User: A phenylalanine sits among the helices of this site on the target, a Co-chaperone DjlA N-terminal domain-containing protein from Alphaproteobacteria.

Target: MDRVSFGFDSAHAAFQRQMDKLLADVKIGLPEKLYETAYALACDVAVADGKLSQEELRLLQMLRNTLELDHLHSAAIERGARARHARL

Starting minibinder: SLKRMLARQLAVLRYYANVVIPAGKDAGVDPKDVKELENLVEEVEAGPDKVSDMQKLIAKMIKQLNKVIDQLKAKNAAN

Here is the predicted structure of the unmutated complex.
Amino acid sequence: MDRVSFGFDSAHAAFQRQMDKLLADVKIGLPEKLYETAYALACDVAVADGKLSQEELRLLQMLRNTLELDHLHSAAIERGARARHARL
Amino acid sequence: SLKRMLARQLAVLRYYANVVIPAGKDAGVDPKDVKELENLVEEVEAGPDKVSDMQKLIAKMIKQLNKVIDQLKAKNAAN
Repeated sequence: MDRVSFGFDSAHAAFQRQMDKLLADVKIGLPEKLYETAYALACDVAVADGKLSQEELRLLQMLRNTLELDHLHSAAIERGARARHARL
Repeated sequence: SLKRMLARQLAVLRYYANVVIPAGKDAGVDPKDVKELENLVEEVEAGPDKVSDMQKLIAKMIKQLNKVIDQLKAKNAAN
């Protein structure tokens, strides 16, 4: 392991562990009937920024996977968010 | 760089906060705790520039997110 990069890798890894815990706790905190509602809110936030970064796309993917969303449902939710936030 | 990393961490935390805030309102989480999380999001959007300010804000965001999420877990467990 490269000594020069160890500090940055450790700090990034620590933050990622905290985010993994937050995501797991969100799953525990939400009744299953609200999982798709939470995903819709996340999509609205991501689309409202107007610039879907690779990090935002990864966060949406993590949420889909953790909540075990139906792939057709999640795709429909994403499409709805894009339609709601479309700009001319 | 360190500043770029902290900015990305704040963006991630803002994203989680913007999902957690409406969930907290719907679940009946203590409104003062939800409001504090909203205030922290406003601080992130103001765009802190100093590394020390960014680090403090990251810590506050994580603490407040956990506080709201713990209440969400308690509300869900009660059902």

How do they meet?

Reply: Binder helices 1 and 3 both touch that residue, target F15. Every structure here is predicted, and every binding outcome is inferred from those models rather than measured. Each step edits the working design, the best so far.

User: What about V to F at position 19 with K to H at 73?

Reply: Binder V19 touches target A42, and binder K73 forms a salt bridge with target D25. Predicted binding is sharply reduced, with no reliable placement. Crowding or a lost charge pair could be responsible.

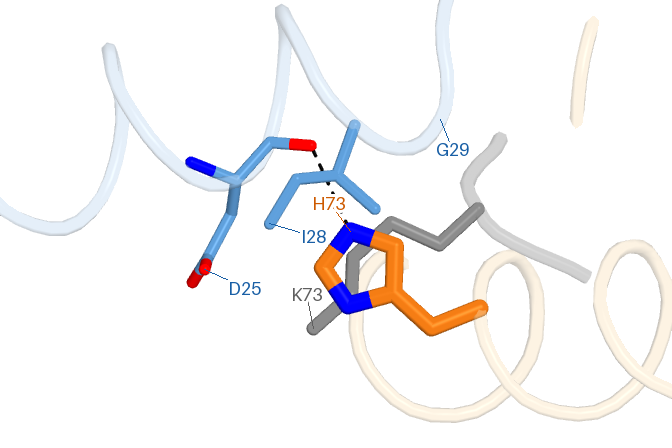
K to H at 73 near target D25, with the old side chain gray, the new orange and target residues blue. The close-ups each come from a single predicted structure, whose polar contacts are dashed; the text follows the consensus of the predictions, so the two can differ.

User: P to S at position 22 with N to H at 76?

Reply: Binder P22 rests on target L41, while binder N76 hydrogen-bonds to the backbone of target I28. The pair is expected to reduce affinity. Serine only grazes L41 and histidine lacks the bond; either may matter.

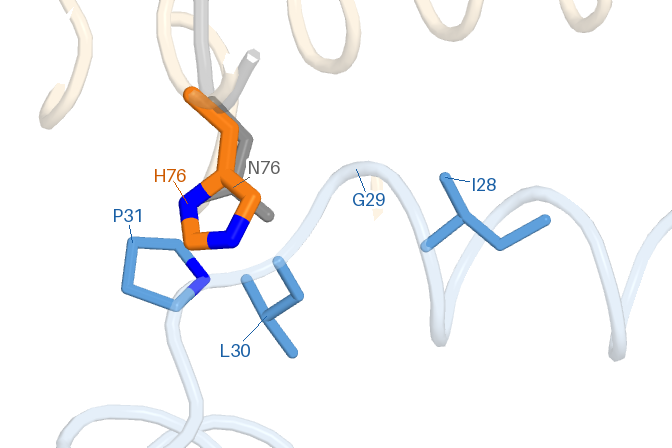
N to H at 76 near target I28 and P31.

User: Q to Y at position 9?

Reply: Binder Q9, on helix 1, lies against target F15. Predicted binding is greatly reduced. No dependable complex emerges, perhaps because the ring is too bulky.

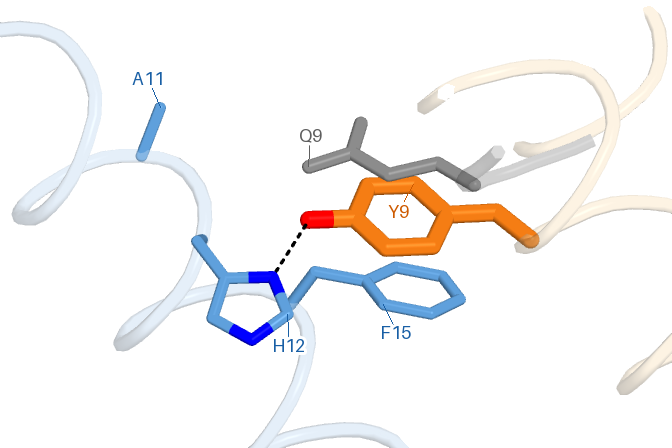
Q to Y at 9 near target H12 and F15.

User: V to Y at position 19?

Reply: Replacing this valine against target A42 is expected to reduce affinity sharply. The binder's placement is uncertain, as with phenylalanine, suggesting little room for a ring.

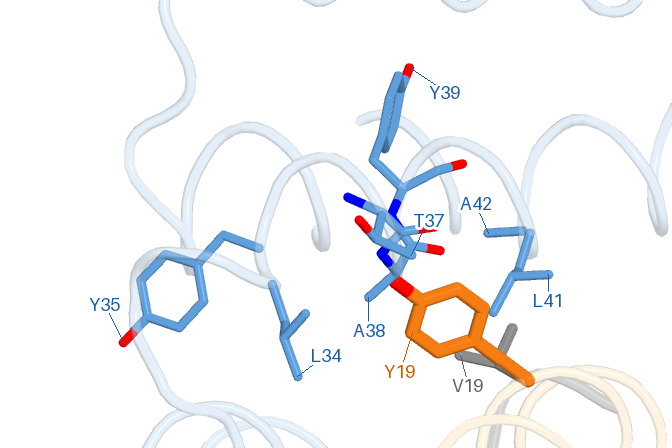
V to Y at 19, overlaid on the earlier pose, near target A38 and A42.

User: R to K at position 14 with L to R at 72?

Reply: Binder R14 pairs with the charge of target D49, and binder L72 covers target G29. Predicted binding is much reduced. Without a trustworthy pose, contacts cannot explain why.

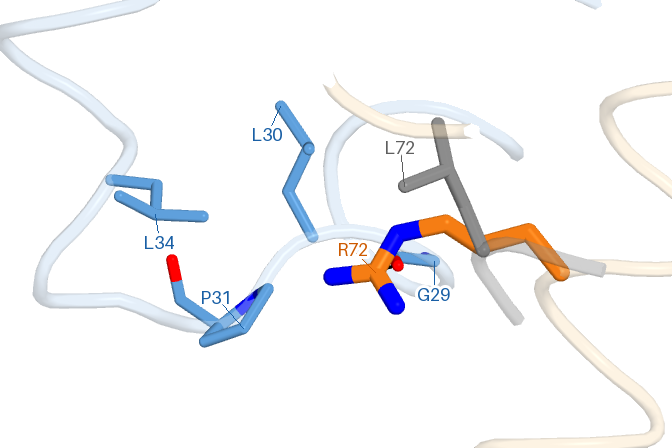
L to R at 72 near target G29 and P31.

User: Q to V at position 9 with L to N at 72?

Reply: The old residues touch target F15 and G29, respectively. These edits are expected to reduce affinity greatly, leaving no convincing arrangement. Either could disturb the packing.

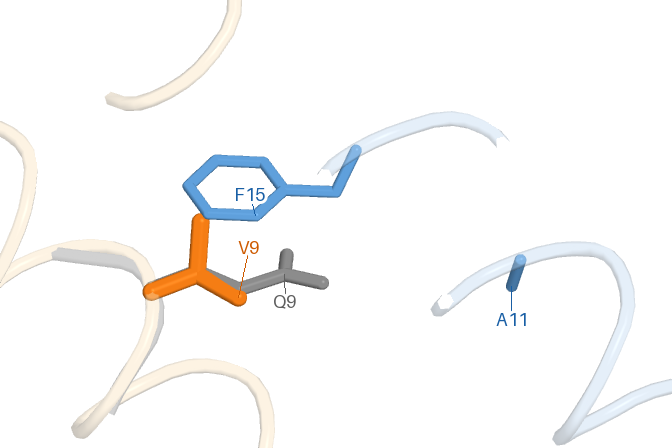
Q to V at 9, overlaid on the earlier pose, near target A11 and F15.

User: V to Q at position 12?

Reply: Binder V12, on helix 1, contacts target F15, M19, E55 and L59. Predicted binding is greatly improved, and this becomes the working design. Glutamine still touches M19 and L59 and hydrogen-bonds to target Q16, while binder Q9 gains a bond to target H12. The spot seems to suit a side chain that packs along its length and ends in a polar group.

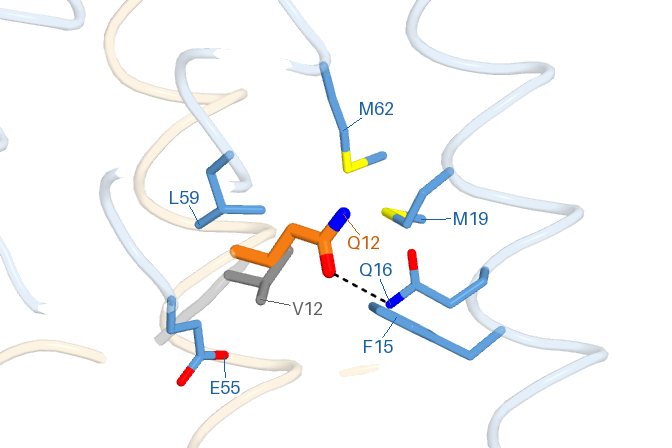
V to Q at 12 near target Q16, M19 and L59.

User: I to K at position 62 with N to F at 76?

Reply: On helix 3, binder I62 touches target F15 and M19, and binder N76 bonds to the target backbone. Predicted binding is strongly reduced. Lysine hydrogen-bonds to target Q18 but leaves F15, and phenylalanine cannot make the backbone bond. Both losses may contribute.

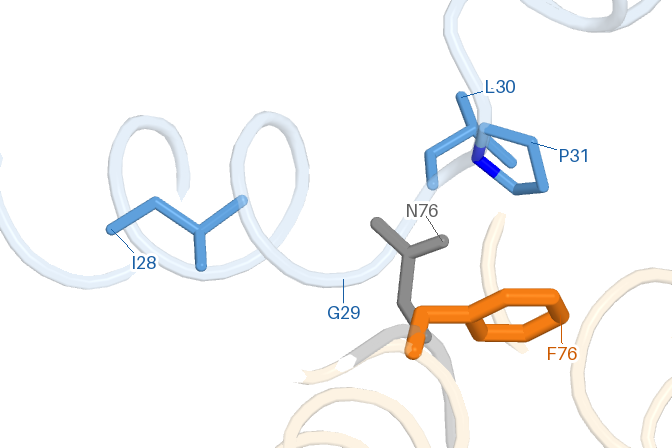
N to F at 76 near target I28 and P31.

User: N to L at position 76 alone?

Reply: The asparagine bonds to target I28 and touches target G29 and P31. Leucine is expected to reduce affinity severely. It keeps the latter two contacts, but the bond disappears and helix 3 loses contacts elsewhere. Since the sizes are similar, the amide probably matters.

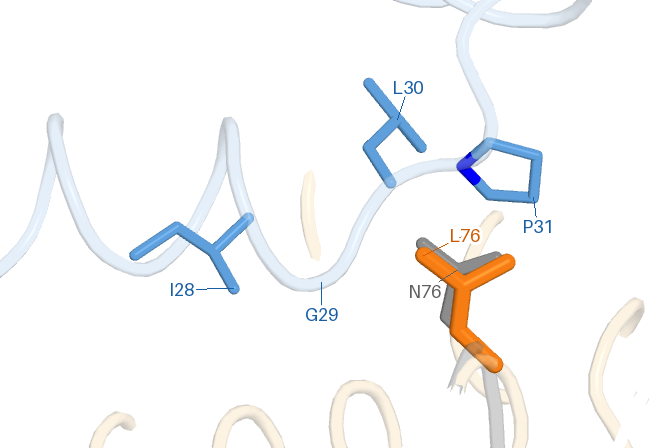
N to L at 76 near target I28, G29 and P31.

User: Q to L at position 12 with V to H at 19?

Reply: Binder Q12 bonds to target Q16, and binder V19 sits against target A38 and A42. Predicted binding is heavily reduced, with no credible docking. The missing polar tip or another ring at 19 could explain it.

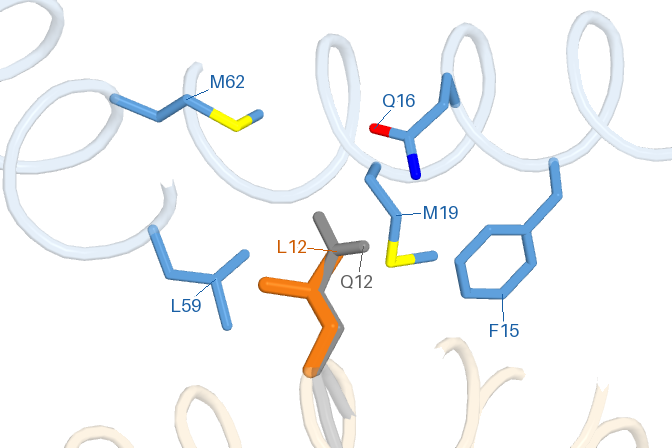
Q to L at 12, overlaid on the earlier pose, near target Q16 and M19.

User: Y to E at position 16 with L to Q at 65?

Reply: Binder Y16 touches target M19, L22 and L23, and binder L65 shares L22. Together the edits are expected to reduce affinity markedly. No reliable pose forms, plausibly because charged or polar groups suit this oily patch poorly.

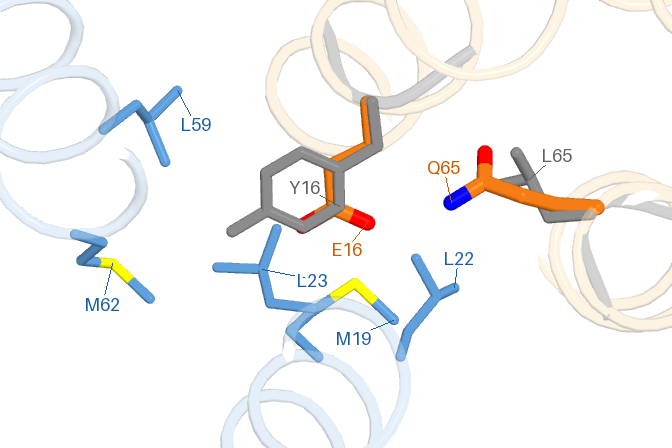
Y to E at 16 and L to Q at 65, overlaid on the earlier pose, near target L22 and L23.

User: Q back to V at position 12 with N to W at 76?

Reply: The two amides bond to target Q16 and I28, respectively. Predicted binding is greatly reduced. Valine regains target F15 and tryptophan spreads over target G29, L30 and P31, but that packing apparently cannot replace the polar contacts.

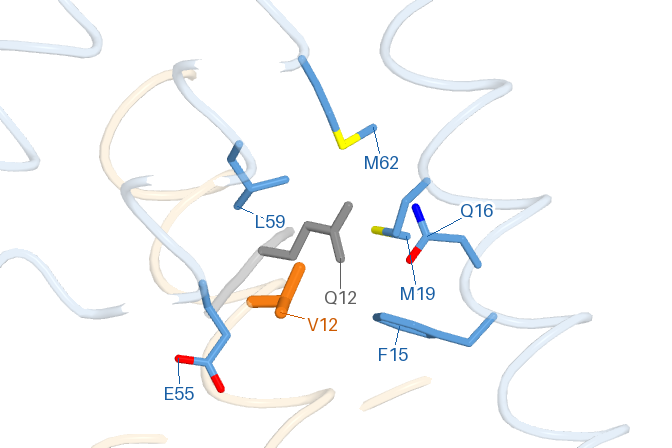
Q to V at 12 near target F15, Q16 and M19.

User: Y to I at position 15 with N to Q at 18?

Reply: Binder Y15 touches target V45, A46 and L59 and hydrogen-bonds to target E56; binder N18 also touches V45. The pair is expected to enhance affinity, and both edits carry forward. Isoleucine reaches target A42, while glutamine stays on V45. Binder Y16 gains target V26 and L59, although binder Q9 and Q12 lose their hydrogen bonds. Helix 1 may settle more snugly, but neither edit can be credited alone.

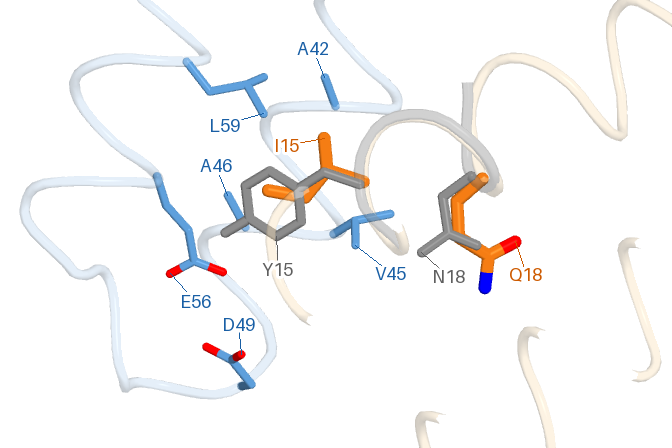
Y to I at 15 and N to Q at 18 near target A42, V45 and E56.

User: R to G at position 8 with Y to L at 16?

Reply: Binder R8 forms a salt bridge with target E55. Binder Y16 bonds to the backbone of target M19 and touches the surrounding hydrophobic patch. Predicted binding is improved, so both edits join the working design. Glycine hardly meets E55, and leucine rests on target L22 and L23. Binder Q12 and N76 gain bonds to the backbones of target E55 and L30, respectively, which may outweigh the lost contacts.

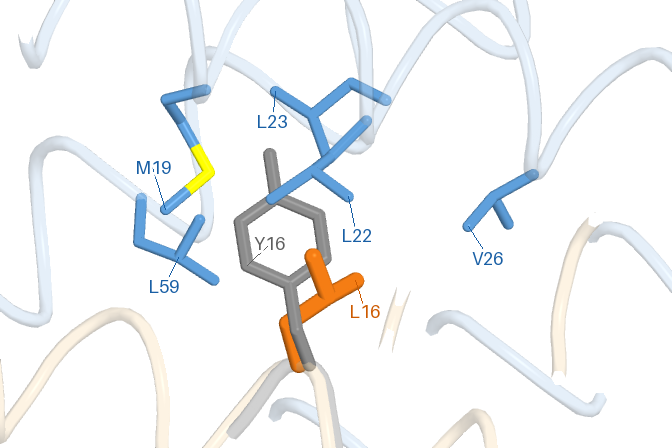
Y to L at 16 near target M19, L22 and L23.

User: I to L at position 62 with I to V at 69?

Reply: Binder I62 contacts target F15 and Q18, and binder I69 contacts target D25 and V26. Predicted binding is essentially unchanged, so the working design stays. Both replacements keep those partners, suggesting that similar hydrophobic shapes suffice.

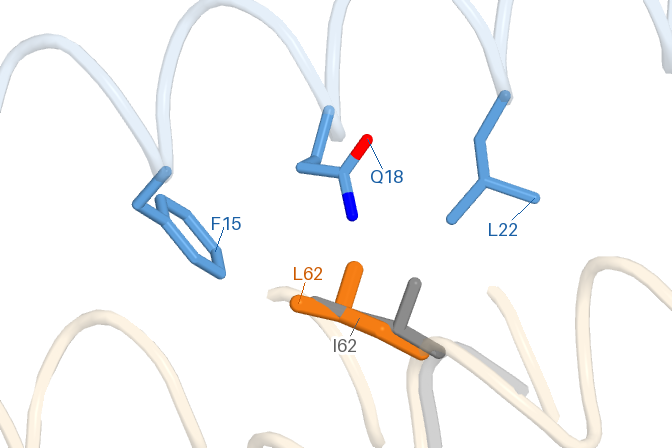
I to L at 62 near target F15 and Q18.

User: L to M at position 2 with K to A at 73?

Reply: Binder L2 just brushes target F8, while binder K73 pairs with target D25 and touches target I28 and G29. The step leaves predicted binding about the same, and neither edit is kept. Methionine settles against F8, and alanine gives up the salt bridge. That bridge may be dispensable, or the effects may cancel.

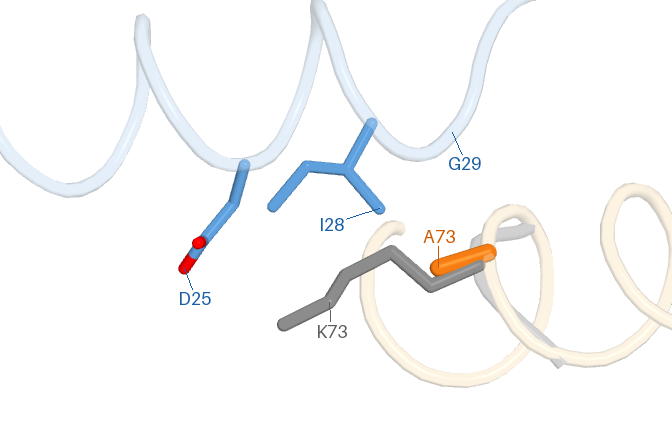
K to A at 73 near target D25, I28 and G29.

User: Which design ranks highest, and what does this target want?

Reply: The best design is: SLKRMLAGQLAQLRILAQVVIPAGKDAGVDPKDVKELENLVEEVEAGPDKVSDMQKLIAKMIKQLNKVIDQLKAKNAAN

It carries G8, Q12, I15, L16 and Q18. Its interface is modelled with confidence, and predicted binding is greatly improved over the start.

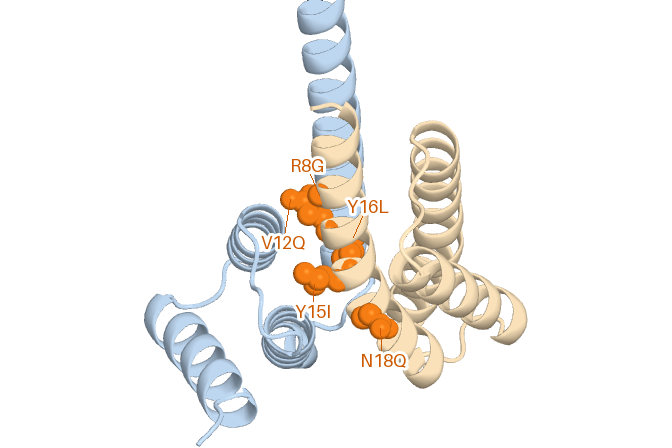
The whole final complex, with the target pale blue, the binder pale orange and changed side chains as orange spheres.

The predictions favor hydrophobic packing from two helices. Binder L13, I58 and I62 gather around target F15; binder L16 and L65 cover target L22; and binder I15 and V19 fit against target A42. They also favor two amides that reach the target's backbone, binder Q12 and N76, each supported by a single-edit comparison.

In the binder, they disfavor tyrosine at 9 or 19 and replacing N76. Less certainly, since the evidence comes from paired edits, they argue against other rings at 19 and against charged or polar residues at 16, 62, 65 and 72.